A nanobody against a LytTR family regulator, step by step

The target is a LytTR family transcriptional regulator from Paenibacillus, or possibly one domain of it. The binder is a nanobody of 112 residues.

Target sequence: MMRVLRRDGTVCELSEDQILYITTFQKVITVHTRDGEYIFPTTFEHVQRVIESLGFAKLDRSFLVQLGKVCRYDAERRVVHFDDAPGISAPVSEPNVAKVVDYLKDKKSENP

Starting nanobody: EVQLVESGGGLVQAGGSLRLSCVASGIILSDETMAWYRQPPGNERDWVATIYQERLFYADSVKGRFTVSRDNAKNTLYLQMNSLEPEDTATYYCWDFQLNIWGQGTLVTVSS

Predicted starting complex, target first:
């Protein structure tokens, strides 16, 4: 469970399994789920340490993506899409494309 | 060791004002996400307010009457309470989100 803030400033807890990706803009760390967005009120460096072992990867500047939630890579737009979240995508910078493609190949072979 | 020490509680008549202080040691308070909670006699702790960076959030029951601020030079968090009502009677706690550390509390009694 990860402690976060709702938009109204109240505290709640998220299961790490609910998290699709994490972004940072202007020092605000946002946790993205299929059900909405939450604030993780800490430093980006702290977030990286906390989630490092949880299968997250930095796929673009300021985007930390939970790879286990990714269902496909869209090469034309250079984004990933997520299971059961059709309106949600996250960008992939060129240096990270191979990481995503390789992950998805391995995922298919483990779950034929 | 990190400590939070609340002070400024006391007896006040309805309609009065009181300012609570929370002095932090062992941390730099301006780097933290902080909150005020209160526990009315015989009840559970209720959320009062949150400060995250420069953002302030208030429970509906205190909006417009209570103000959170901090003084970085004194490493102190404040709760200014105006237009106090008997229902505001409680032990008030400050809380550090990142460390999950509570102060020992300060009692506020509002007489009618």
């Amino acid at each position: 469970m990860m402690r976060v803030l709702r938009r109204d400033g109240t505290v709640c807890e998220l299961s790490e399994d609910q998290i699709l990706y994490i972004t940072t803009f202007q020092k605000v760390i946002t946790v993205h789920t299929r059900d909405g967005e939450y604030i993780f009120p800490t430093t980006f460096e702290h977030v990286q340490r906390v989630i490092e072992s949880l299968g997250f990867a930095k796929l673009d500047r300021s985007f930390l993506v939970q790879l286990g939630k990714v269902c496909r890579y869209d090469a034309e737009r250079r984004v990933v899409h997520f299971d059961d979240a059709p309106g949600i995508s996250a960008p992939v910078s060129e240096p990270n494309v191979a990481k995503v493609v390789d992950y998805l190949k391995d995922k298919k072979s483990e779950n034929p | 060791e990190v400590q939070l020490v609340e002070s400024g509680g006391g007896l006040v008549q309805a309609g009065g004002s009181l300012r609570l202080s929370c002095v932090a040691s062992g941390i730099i308070l301006s780097d933290e996400t902080m909150a005020w909670y209160r526990q009315p006699p015989g009840n559970e702790r209720d959320w009062v307010a949150t400060i995250y960076q420069e953002r302030l959030f208030y429970a509906d029951s205190v909006k417009g009457r209570f103000t959170v601020s901090r003084d970085n030079a004194k490493n102190t968090l404040y709760l200014q309470m105006n237009s106090l009502e008997p229902e505001d009677t409680a032990t008030y706690y400050c809380w550090d989100f990142q460390l999950n550390i509570w102060g020992q509390g300060t009692l506020v009694t509002v007489s009618s």

The site spans the target's strand residues R3, V4, L5, G9, T10, V11, V28 and I39, loop residues R7, D8, Q26, P41 and T42, and H46 in a helix. Numbering is sequential along each chain, not an antibody scheme.

Nothing here is measured: all structures and binding effects are computational predictions. Each step mutates the nanobody and compares the result with the reference, the best design so far, which at first is the starting sequence.

1. What does T to N at position 50 do? This CDR2 threonine hydrogen-bonds to the backbone of the target's G9. The mutation is predicted to diminish binding, and the variant cannot be placed reliably. Asparagine can also form hydrogen bonds, but its longer reach may not suit this spot.

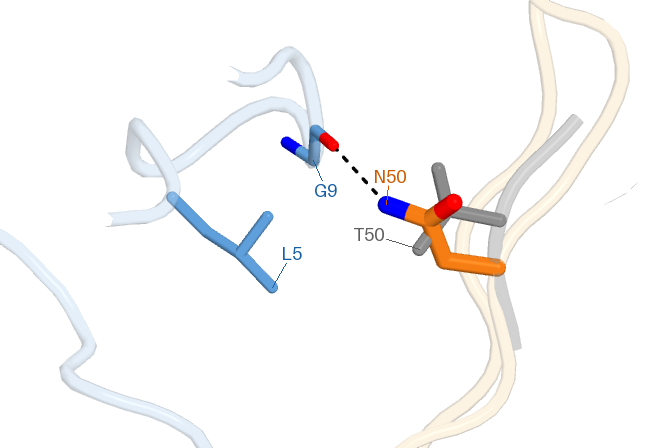
T to N at position 50 near target L5 and G9, with the old side chain gray, the new one orange and the target blue. Dashes in these pictures mark polar contacts in a single prediction; the discussion ignores those that don't recur across predictions.

2. What if T to N at position 50 comes with Y to R at 52 and F to N at 97? Y52 in CDR2 lies against target L5, I39 and P41. F97 in CDR3 covers R3, V4, L5, V11 and P41, and its backbone hydrogen-bonds to R3. The trio underperforms badly in silico, leaving the pose uncertain. Replacing both rings with polar groups probably leaves a greasy patch poorly covered.

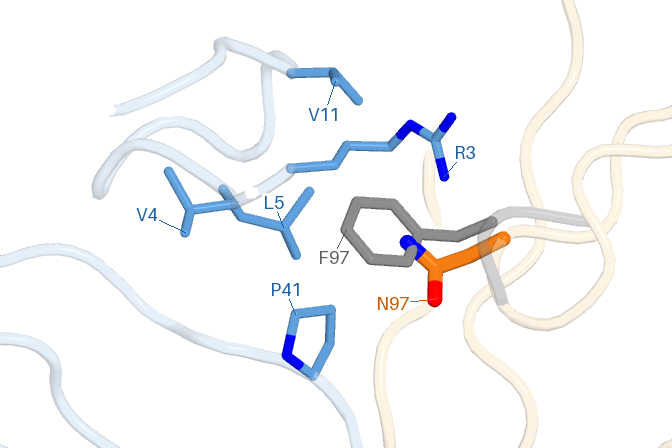
F to N at position 97, overlaid on the reference pose, with target R3, L5 and P41.

3. How about R to P at position 55, W to H at 95 and F to M at 97? R55 in CDR2 grazes target V28, while W95 in CDR3 joins F97 against R3 and V11. Predicted binding drops sharply, and no dependable pose emerges. Lost aromatic surface or a proline-strained loop could each be responsible.

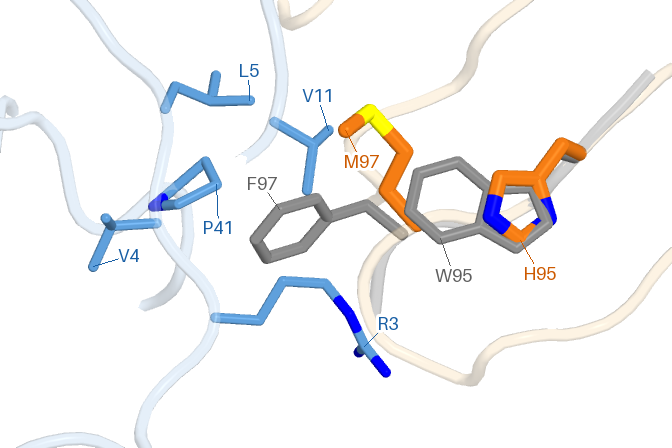
F to M at position 97 and W to H at 95, overlaid on the reference pose, near target R3 and V11.

4. Does F to N at position 97 pair with N to D at 100? Both original CDR3 residues touch target R3, with F97 also covering the nonpolar patch beside it. The pair is predicted to diminish binding greatly, and the placement is unclear. Aspartate could attract arginine, but any such benefit seems too small to offset losing the ring.

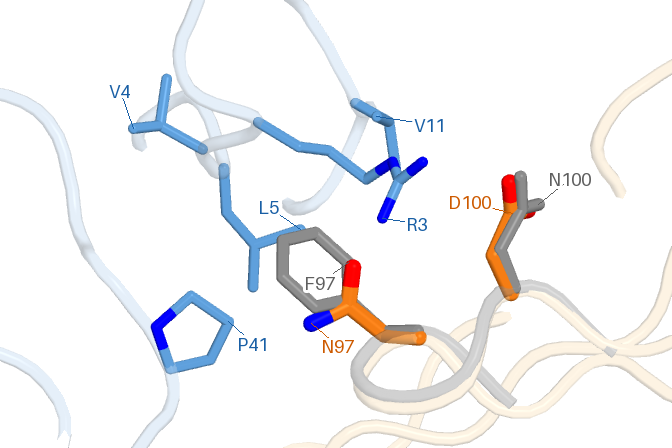
F to N at position 97 and N to D at 100, overlaid on the reference pose, near target R3 and L5.

5. What about N to T at position 100 alone? The asparagine rests against target R3. In silico the variant performs about the same, so the reference stays. T100 only brushes R3, and the binder's W95 loses its contact there, suggesting some slack at this edge.

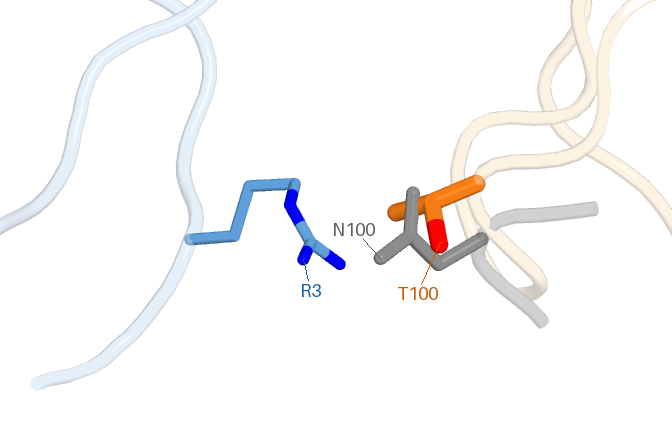
N to T at position 100 beside target R3.

6. What follows from T to I at position 33? This CDR1 threonine sits against target P41 and hydrogen-bonds to its backbone. A large loss of binding is predicted, with no trustworthy pose. Isoleucine is bulkier and lacks the hydroxyl, so it probably forfeits the bond and may crowd the proline.

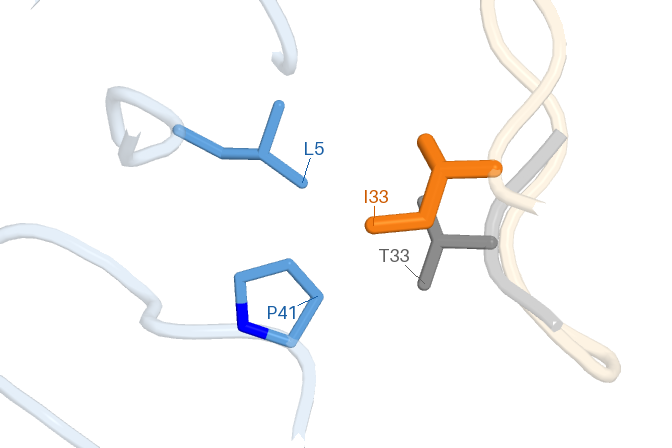
T to I at position 33 with target L5 and P41.

7. How does CDR2 respond to T to S at position 50, Y to V at 52 and R to T at 55? The originals bond to target G9, cover L5, I39 and P41, and skim V28, respectively. The variant underperforms heavily in silico, and its position is unresolved. All three side chains shrink, which may leave gaps.

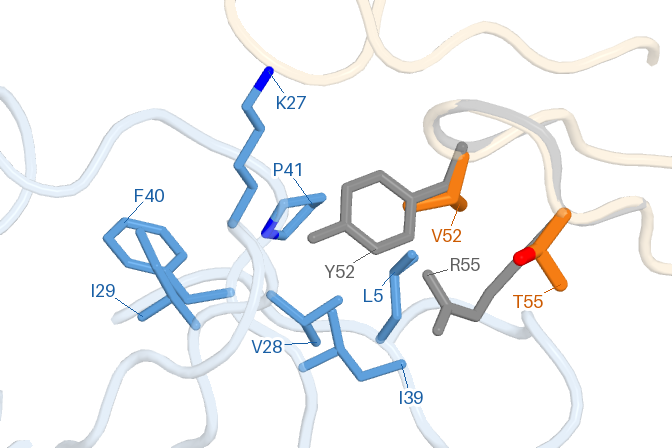
Y to V at position 52 and R to T at 55, overlaid on the reference pose, near target V28, I39 and P41.

8. What happens with T to L at position 33, Y to L at 52 and F to I at 57? T33 and Y52 meet at target P41, and F57 in CDR2 lies over D8 and G9. The set is predicted to diminish binding severely and yields no clear pose. The new residues are all hydrophobic, but may be poor substitutes for a hydroxyl and two flat rings.

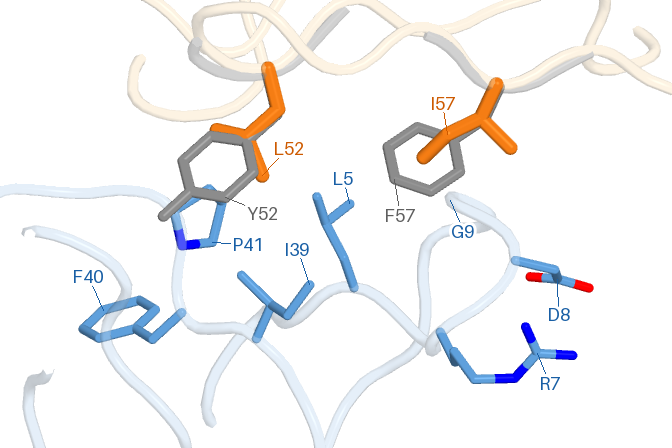
Y to L at position 52 and F to I at 57, overlaid on the reference pose, near target D8, G9 and I39.

9. And T to N at position 50 with F to P at 97? The old residues hydrogen-bond to target G9 and R3, respectively. This pair falls far behind in silico and cannot be positioned with confidence. Proline lacks both an aromatic ring and a backbone NH, which may compound the cost seen with N50 alone.

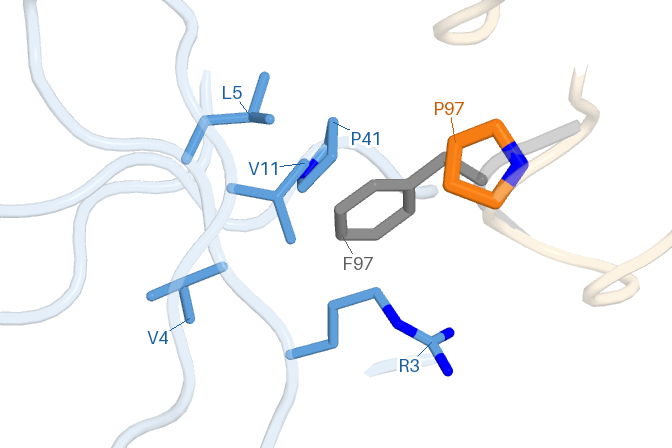
F to P at position 97, overlaid on the reference pose, with target R3, V4 and L5.

10. What comes of T to I at position 50 and N to I at 100? These replace polar residues at target G9 and R3. Predicted binding falls steeply, and the pose is in doubt. Since position 100 accepts threonine, the lost hydroxyl at 50 is a plausible cause, though neither mutation is isolated.

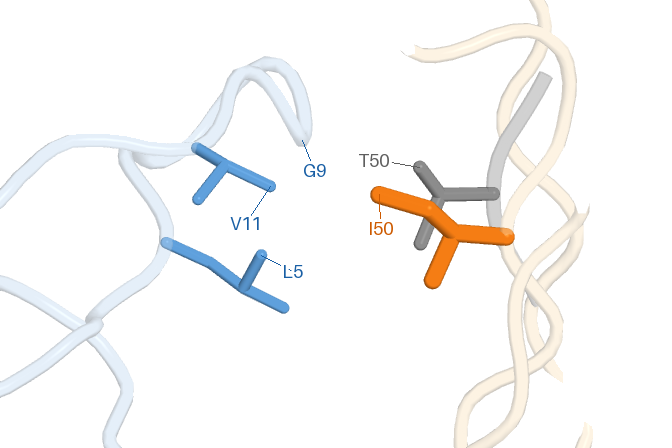
T to I at position 50 with target L5, G9 and V11.

11. How does Y to K at position 52 fare? The tyrosine ring covers target L5, I39 and P41. Lysine underperforms by a wide margin in silico, with no settled pose. A flexible, charged side chain is probably a poor match for these nonpolar neighbors.

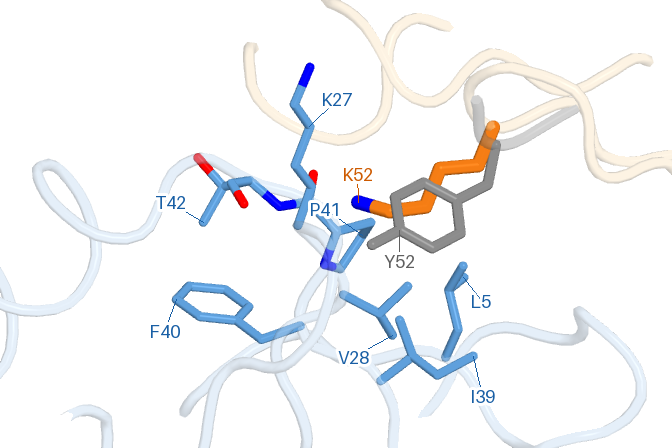
Y to K at position 52, overlaid on the reference pose, near target L5, I39 and P41.

12. What is the effect of F to L at position 97? The ring spans target R3, V4, L5, V11 and P41. Predicted binding is essentially unchanged, and the reference keeps F97. Leucine retains the backbone bond and the contacts with R3, V11 and P41. It loses V4 and L5, but the binder's T50 now reaches L5, perhaps compensating.

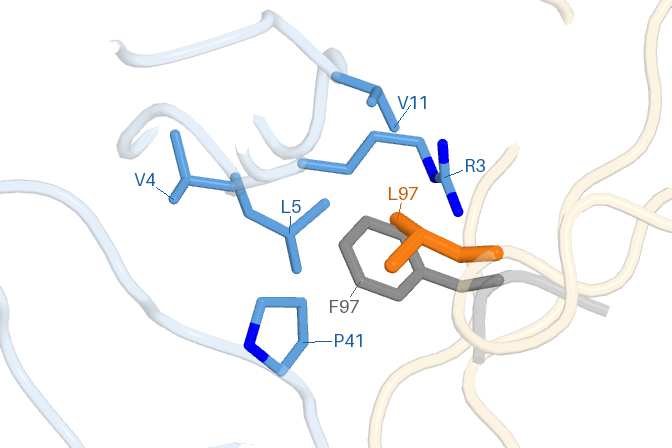
F to L at position 97 with target R3, V4, L5, V11 and P41.

13. What about Y to V at position 52, this time alone? Again the ring over target L5, I39 and P41 is replaced. Valine is predicted to diminish binding, and its pose is unreliable. It is nonpolar, but likely too short to span the patch.

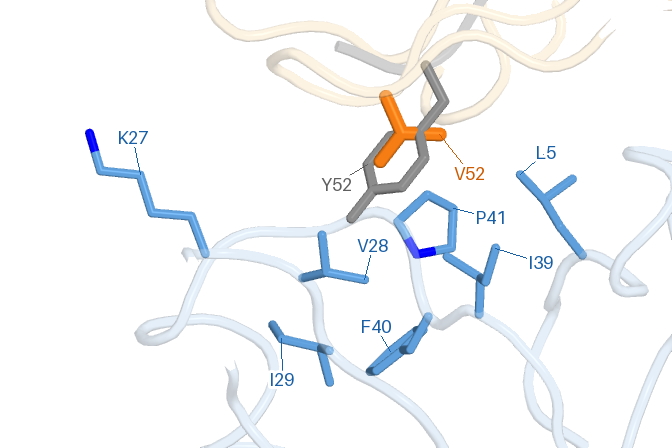
Y to V at position 52 near target L5, I39 and P41.

14. And Y to F at position 52? This removes only the hydroxyl from the ring facing target L5, I39 and P41. The variant outperforms in silico and becomes the reference. F52 keeps those contacts and adds V28, suggesting that a large, wholly nonpolar ring fits best here.

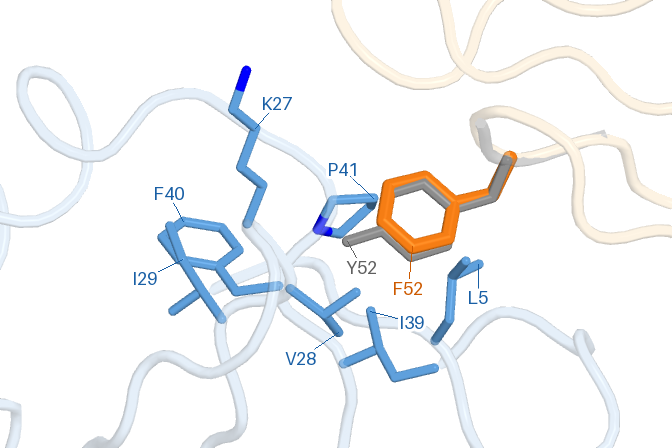
Y to F at position 52 with target L5, V28, I39 and P41.

15. What do F to Y at position 57 and Q to M at 98 bring? F57 lies over target D8 and G9, and Q98 in CDR3 hydrogen-bonds to the backbone of P41. The pair is predicted to boost binding, and both mutations enter the reference. Y57 keeps the same partners, while M98 trades the bond for contact with T42 and H46. That wider reach may help, as may a hydroxyl near a polar loop, but their shares cannot be separated.

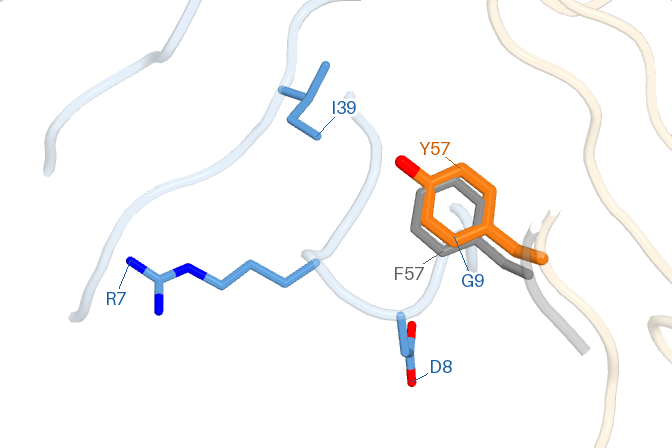
F to Y at position 57 near target R7, D8 and G9.

16. What happens with E to R at position 32, Q to M at 53 and M to Q at 98? E32 in CDR1 has no steady target partner, Q53 in CDR2 starts out hydrogen-bonded to the backbone of target K27, and M98 meets T42 and H46. The trio outperforms in silico and is carried forward. R32 also lacks a steady partner, and M53 just skims Q26 and V28. The restored Q98 keeps T42 and H46, and the binder's F97 gains T42. These small shifts do not clearly explain the gain.

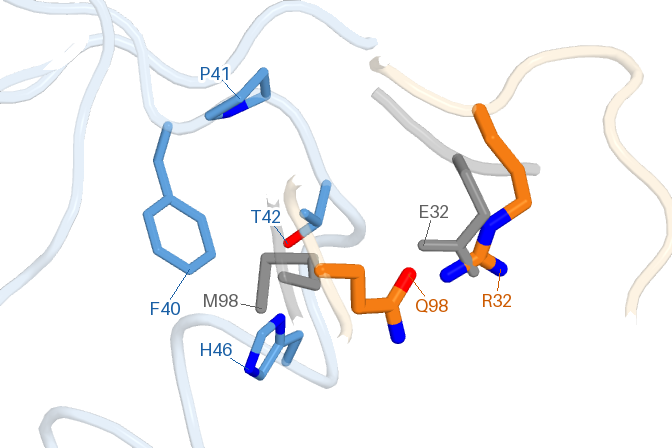
M to Q at position 98 and E to R at 32, with target P41, T42 and H46.

17. How about F to Y at position 52, Y to F at 57 and Q to N at 98? F52 covers target L5, V28, I39 and P41, Y57 covers D8 and G9, and Q98 reaches T42 and H46. The combination is predicted to diminish binding, so the reference stands. Y52 loses V28, F57 keeps its partners, and the shorter N98 only brushes R3, P41 and T42. The binder's F97 also loses T42. Thinner contact probably explains the drop, in line with step 14.

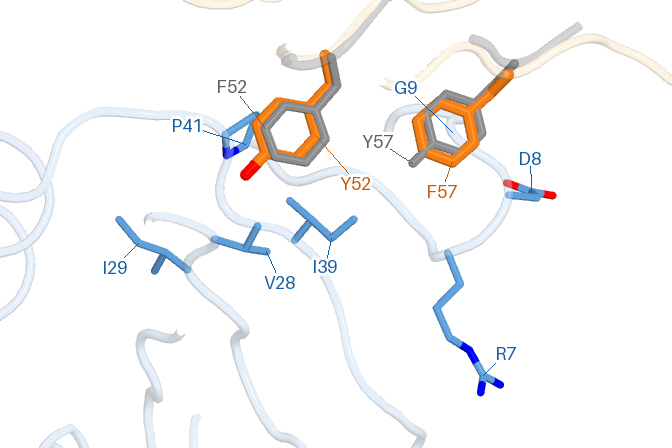
F to Y at position 52 and Y to F at 57, near target D8, G9, V28 and I39.

The best design comes from step 16 and differs from the start by R32, F52, M53 and Y57. It far outperforms the start in silico, though its predicted interface is only moderately confident.

Final nanobody: EVQLVESGGGLVQAGGSLRLSCVASGIILSDRTMAWYRQPPGNERDWVATIFMERLYYADSVKGRFTVSRDNAKNTLYLQMNSLEPEDTATYYCWDFQLNIWGQGTLVTVSS

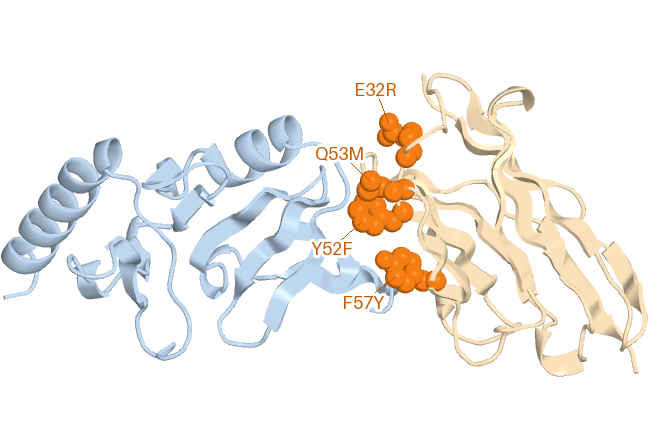
The final complex, with the target pale blue, the binder pale orange and side chains that differ from the start as orange spheres.

What does this target want? The predictions favor broad nonpolar cover of its L5, V11, V28, I39 and P41. On the binder, that means phenylalanine at 52 and phenylalanine or leucine at 97, with a backbone bond to target R3. Threonines at 33 and 50 supply small hydrogen-bonding side chains for the backbones of P41 and G9.

Around this core, the favored design keeps framework W47 against target G9 and T10, W95 against R3 and V11, Y57 over D8 and G9, and Q98 long enough to reach T42 and H46. Position 100 accepts asparagine or threonine. R32 and M53 are favored only as part of a set.

The predictions argue against lysine or valine at 52, isoleucine at 33 and asparagine at 50. Asparagine or proline at 97 also looks risky, although both appear only alongside other mutations.